Researcher: The target is ubiquitin-like protein 5: MIEVVCNDRLGKKVRVKCNTDDTIGDLKKLIAAQTGTRWNKIVLKKWYTIFKDHVCLGDYEIHDGMNLELYYQ

The starting nanobody, numbered sequentially along its chain, is: QWQLVESGGGLVQAGGSLRLSCTASGFTFSVVGMGWYRQTAGNEREWVAFIQDEDDTYYADSVKGRFTISRDNAKNTVYLQMNSLKPEDTAVYYCAAFGKEEEGGEEVYQKYWGQGTPVTVSS

Modeller: Every structure here, and every gain, loss or unchanged result, is computed rather than measured.

Researcher: Do the binder replacements F98→Y and E107→I improve predicted binding, or are they a liability?

Modeller: They're a large predicted liability, so the start remains the working design. F98 rests against target K29 and L30, while E107 has no steady partner. The candidate cannot be placed reliably, so contacts don't explain the loss.

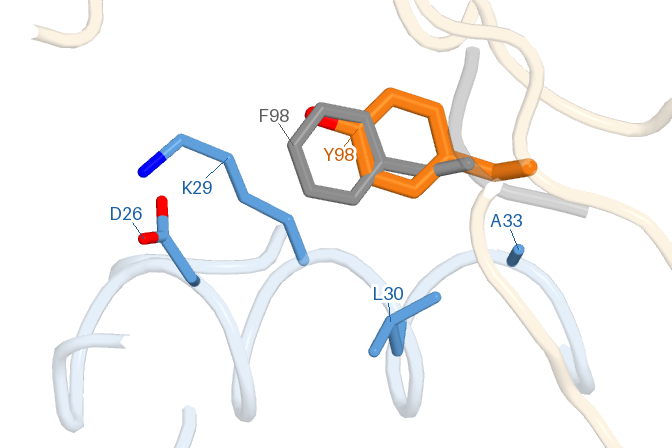
F98→Y beside target D26, K29, L30 and A33, with the old side chain gray, the new one orange and target residues blue. The close-ups each come from a single predicted structure, whose polar contacts are dashed; only those that persist from model to model count as bonds in the text.

Researcher: Explain what V32→I, E107→I and Y109→L do to binding.

Modeller: They enhance predicted binding, and this becomes the working design. In CDR1, I32 reaches target A33 and Q34, where valine had no lasting contact. In CDR3, I107 gains target Q34 and a backbone hydrogen bond with R15. Y109 lay against target A33 and Q34; L109 nestles among V14, V16, L30, I31 and Q34, pairing its backbone with R15 as well as K17. Branched hydrophobic side chains seem to suit this patch between strand and helix, though no replacement is isolated.

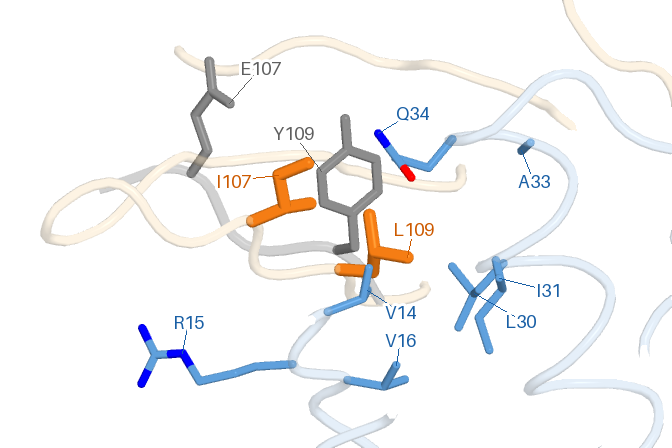
Y109→L and E107→I among target V14, R15, V16, L30, I31 and Q34.

Researcher: Are E106→A and V108→D likely to strengthen binding?

Modeller: No, they're predicted to weaken it greatly. A106 loses the salt bridge to target R15. D108 forms its own, but gives up valine's packing against target R15 and K17 and brings negative charge near E3, which may repel it.

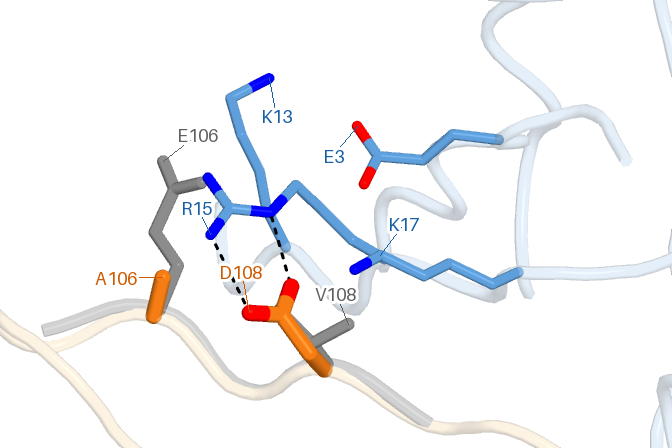
V108→D and E106→A near target E3, K13, R15 and K17.

Researcher: Is the candidate with F98→Y and E106→S a weaker or stronger partner?

Modeller: Apparently neither, by prediction, so the working design stands. Y98 keeps phenylalanine's contacts with target K29 and L30. S106 only grazes target R15, suggesting that salt bridge is dispensable. Y98 and I107 coexist here, so their earlier failure seems to depend on the surrounding sequence.

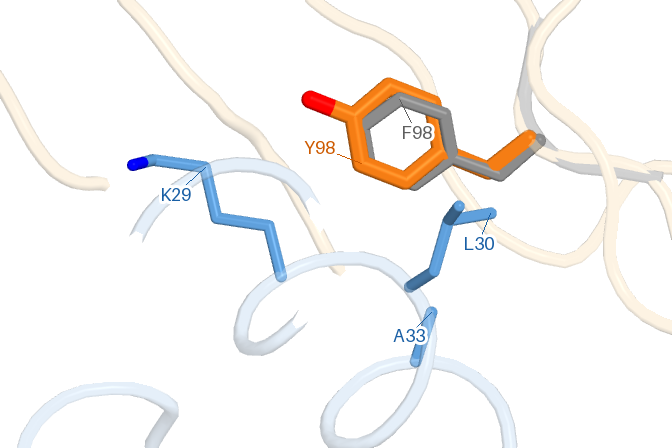
F98→Y beside target K29, L30 and A33.

Researcher: Is the effect of Y58→F, L109→F and Q110→I on predicted affinity positive, negative, or null?

Modeller: Strongly negative, as modelled. F58 adds contact with target N40, and I110 with M1, but F109 loses target I31. Binder I107 also loses its backbone bond to target R15, and binder E103 approaches the like-charged target E3. The ring at 109 may fit less well than leucine and disturb the loop.

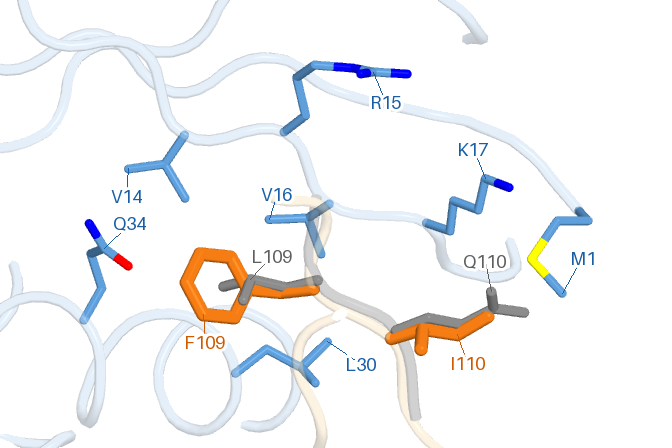
L109→F and Q110→I among target M1, V14, V16, K17, L30 and Q34.

Researcher: Do K100→E and K111→I disrupt association with the target?

Modeller: No, predicted association is promoted, and both enter the working design. E100 keeps lysine's contact with target Q34 and adds a hydrogen bond. I111 gives up salt bridges to target D22 and D26, lying against D26 and L30. Binder E106 gains a salt bridge to target K13, and binder I107 reaches target V14. Shedding lysines may suit a loop that runs along a positively charged strand.

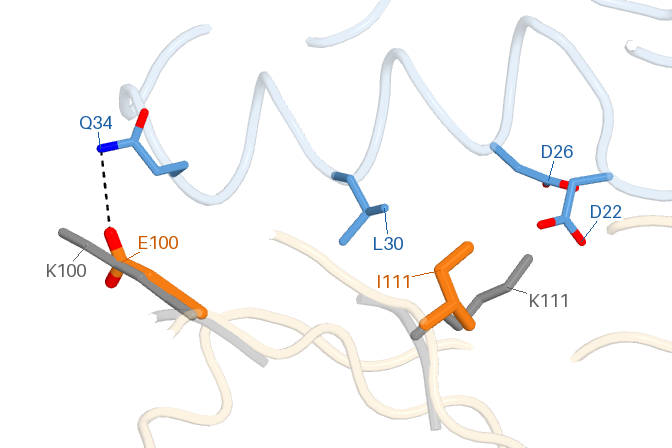
K111→I and K100→E near target D22, D26, L30 and Q34.

Researcher: Do Q52→W and I107→W improve binding, or are they a liability?

Modeller: They're a severe predicted liability. Q52 hydrogen-bonds to the target backbone at A32 and T37, and I107 sits against target V14 and Q34. Tryptophan may be too bulky at either site, but there is no dependable structure to show it.

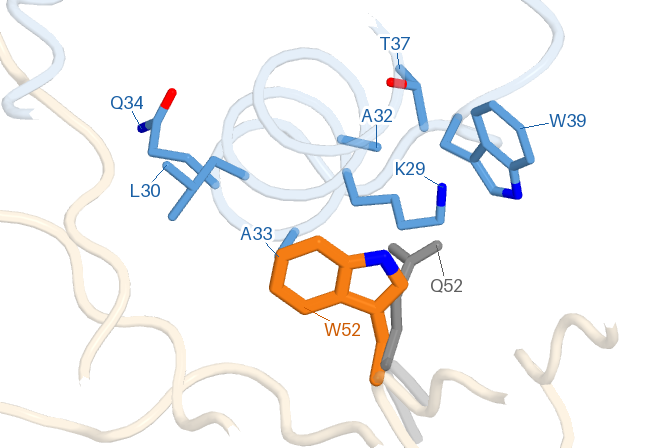
Q52→W, overlaid on the earlier design's pose, near target A32, A33, T37 and W39.

Researcher: Explain what Q52→T, D56→I and F98→Y do to binding.

Modeller: They sharply impair predicted binding and leave the pose uncertain. Threonine may be too short for Q52's hydrogen bonds. D56 only brushes target R38, so isoleucine could leave a greasy group exposed, while Y98 has been tolerated before. The cause is unresolved.

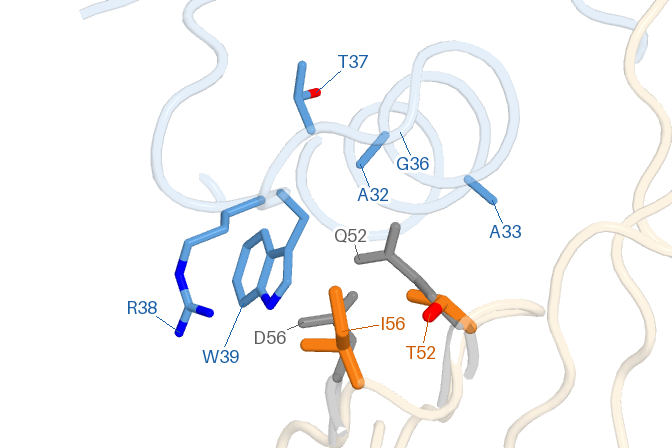
Q52→T and D56→I, overlaid on the earlier pose, near target A32, T37 and R38.

Researcher: Are Q52→T, Y58→D and F98→L likely to strengthen binding?

Modeller: No, they're expected to weaken it. T52 loses the hydrogen bonds to the target backbone. D58 trades aromatic packing for a salt bridge to target R38 and a hydrogen bond to W39. L98 keeps target L30 but loses K29, perhaps lacking the ring's breadth.

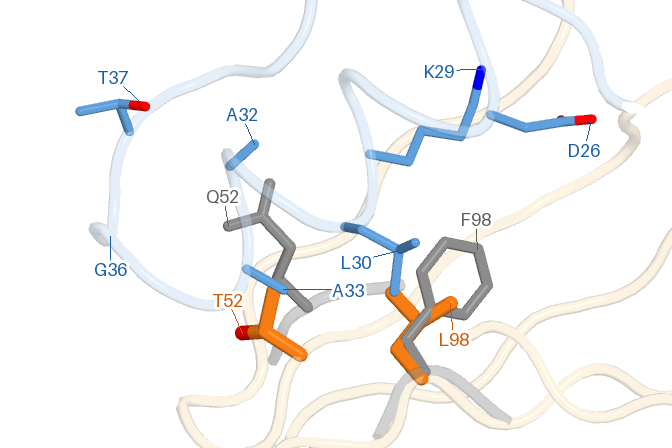
Q52→T and F98→L near target K29, L30, A32 and T37.

Researcher: Is the candidate with Q52→T, Y58→D and E106→D a weaker or stronger partner?

Modeller: Neither, the prediction suggests. T52 touches target A33, D58 again engages R38 and W39, and D106 keeps target R15 while losing K13. With the same replacements at 52 and 58 tolerated here, F98→L is the likeliest cause of the previous loss.

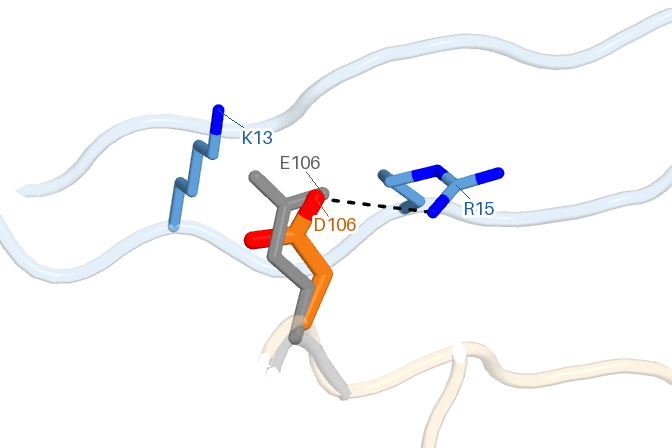
E106→D beside target K13 and R15.

Researcher: Is the effect of F98→Y and E106→D on computed affinity positive, negative, or null?

Modeller: About null, as computed. Y98 still covers target K29 and L30, and the shorter D106 bridges to R15 without K13. The extra hydroxyl brings no evident benefit, and the working design is unchanged.

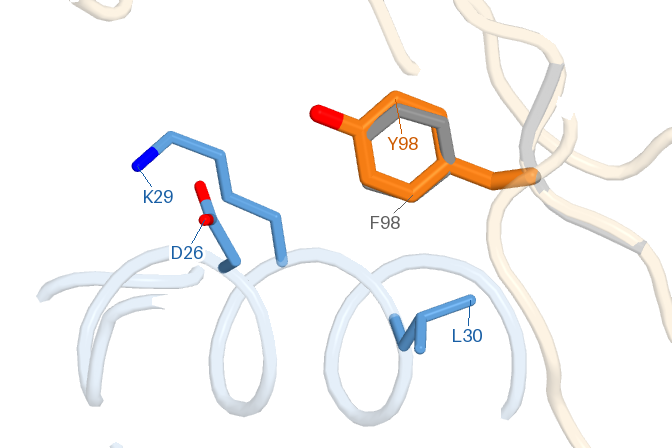
F98→Y beside target D26, K29 and L30.

Researcher: Do Q52→S, E100→V and V108→E disrupt association?

Modeller: Yes, predicted association is badly disrupted, and no reliable complex emerges. Serine may not reach the target backbone, valine cannot make E100's side-chain hydrogen bond to target Q34, and E108 puts charge where valine lay against target R15 and K17. Any of these could contribute.

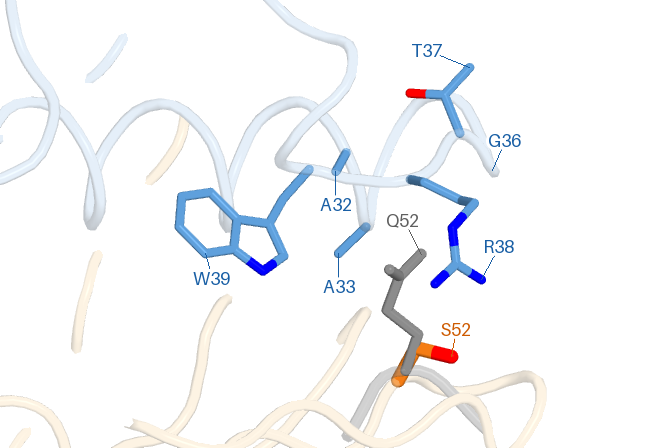
Q52→S, overlaid on the earlier pose, near target A32, A33 and T37.

Researcher: Do Y58→D and E106→D improve binding, or are they a liability?

Modeller: Neither; they're predicted to be neutral. D58 swaps tyrosine's packing against target R38 and W39 for a hydrogen bond to W39, while D106 retains the salt bridges to target K13 and R15. The ring at 58 appears optional.

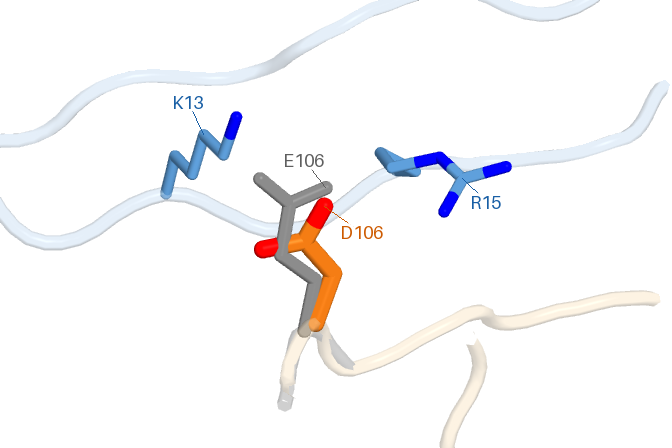
E106→D with target K13 and R15.

Researcher: Explain what F50→G, L109→W and Q110→D do to binding.

Modeller: They greatly impair modelled binding. Glycine removes the ring that meets target K29 and W39, tryptophan may overfill leucine's hydrophobic site, and aspartate shortens the side chain lying along target K17. Without a trustworthy pose, their shares of the loss are unknown.

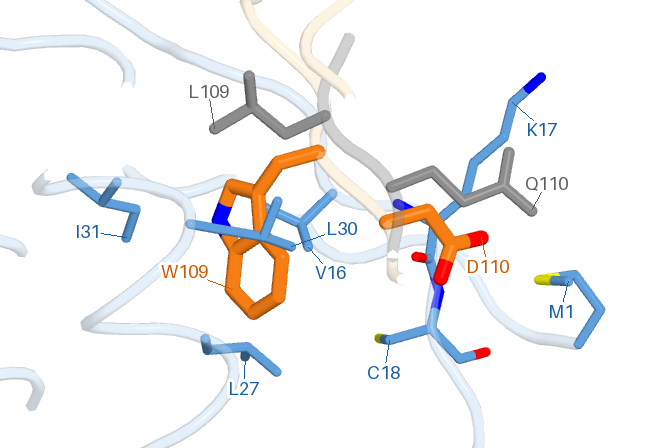
L109→W and Q110→D, overlaid on the earlier pose, near target V16, K17, L30 and I31.

Researcher: Are F50→L, I107→Y and I111→Y likely to strengthen binding?

Modeller: No, predicted binding is far weaker, with no settled placement. Leucine offers target K29 and W39 less surface than F50 does. The tyrosines may crowd the spots where I107 meets target V14 and Q34, and I111 meets target D26 and L30.

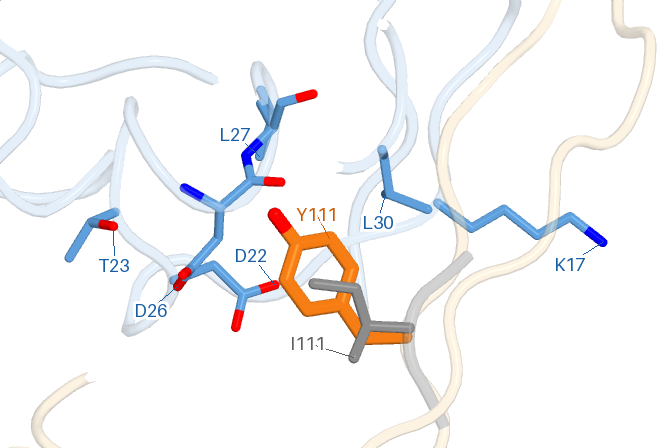
I111→Y, overlaid on the earlier pose, near target D22, D26 and L30.

Researcher: Is the candidate with Q52→T and E106→D a weaker or stronger partner?

Modeller: Apparently neither, as modelled. T52 exchanges glutamine's hydrogen bonds for contact with target A33, and D106 still pairs with K13 and R15. Binder E103 gains a backbone hydrogen bond to target R15, while binder L109 loses target V16. Q52's bonds seem replaceable.

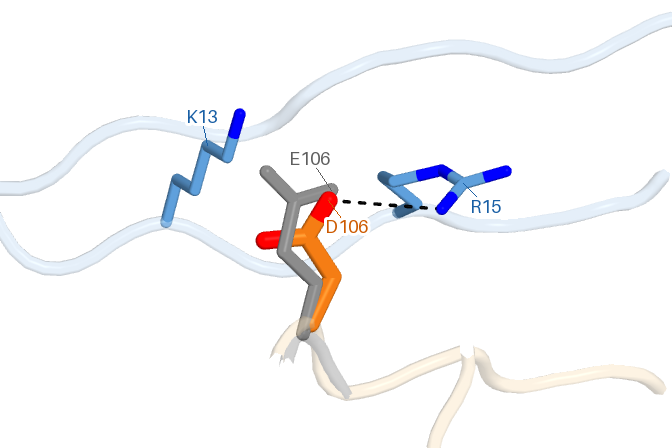
E106→D next to target K13 and R15.

Researcher: Is the effect of Y58→W, E100→H and Q110→D on predicted affinity positive, negative, or null?

Modeller: The prediction is strongly negative. W58 adds target N40 and D110 stays against K17, but H100 loses the hydrogen bond to target Q34. Binder E106 loses its salt bridge to target K13, and binder I107 leaves target V14. Those contacts arrived together with E100, hinting that it helps position the loop.

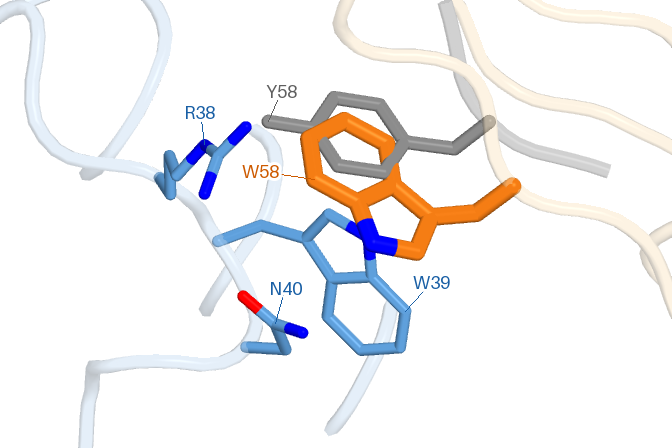
Y58→W beside target R38, W39 and N40.

Researcher: Do I32→W, F50→W and I111→L disrupt association?

Modeller: Yes, computed association is severely disrupted. Tryptophans may not fit where I32 meets target A33 and Q34, or F50 meets target K29 and W39. Leucine changes the branching against target D26 and L30. The pose is too uncertain to say which matters.

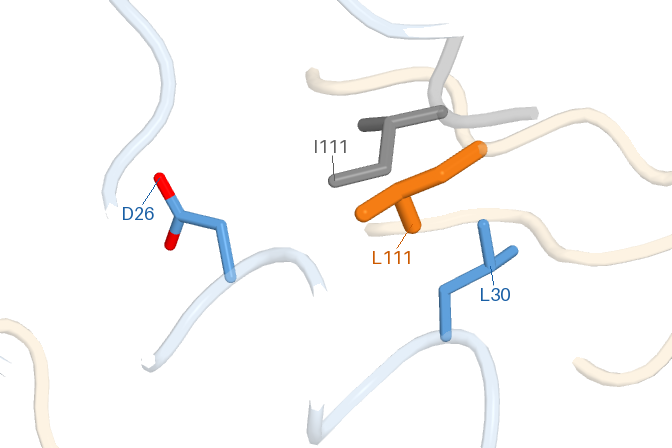
I111→L beside target D26 and L30.

Researcher: Do E103→A, I107→D and L109→Y improve binding, or are they a liability?

Modeller: They're a major predicted liability, leaving no dependable pose. Alanine cannot form E103's salt bridges to target R15 and K17. Aspartate would put charge beside target V14, and tyrosine returns a large ring to leucine's site, both plausibly poor matches.

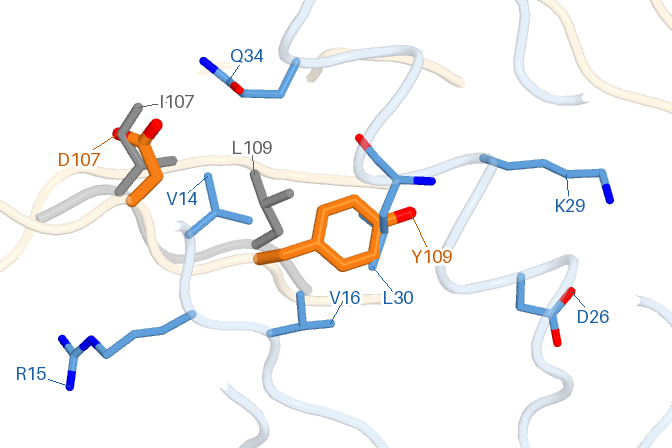
L109→Y and I107→D, overlaid on the earlier pose, near target V14, R15, V16, L30 and Q34.

Researcher: Which design comes out best?

Modeller: The one carrying V32→I, K100→E, E107→I, Y109→L and K111→I, with a confidently modelled interface and far better predicted binding than the start: QWQLVESGGGLVQAGGSLRLSCTASGFTFSVIGMGWYRQTAGNEREWVAFIQDEDDTYYADSVKGRFTISRDNAKNTVYLQMNSLKPEDTAVYYCAAFGEEEEGGEIVLQIYWGQGTPVTVSS

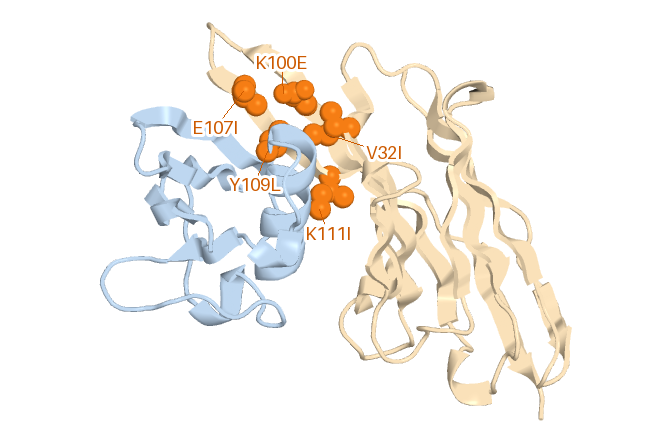
The final complex, with the target pale blue, the binder pale orange and side chains that differ from the start as orange spheres.

Researcher: What does this target want from a binder?

Modeller: The predictions favor a CDR3 whose backbone pairs with target R15 and K17, with leucine at 109 between strand and helix and aliphatic side chains at 32, 107, 108 and 111. They favor glutamate at 100 for target Q34, and retain acids at 103 and 106 facing the basic strand. Binder aromatics Y37, W47, F50 and F98 cover target D26, K29, L30 and W39. Binder positions 52, 58 and 106 accept some smaller polar residues without gain.

They disfavor candidates with rings at 107 or 109, tryptophan at 32 or 52, acids at 108 or 110, a replaced F50, or leucine at 98. Since replacements always come in groups, each of these preferences is an inference.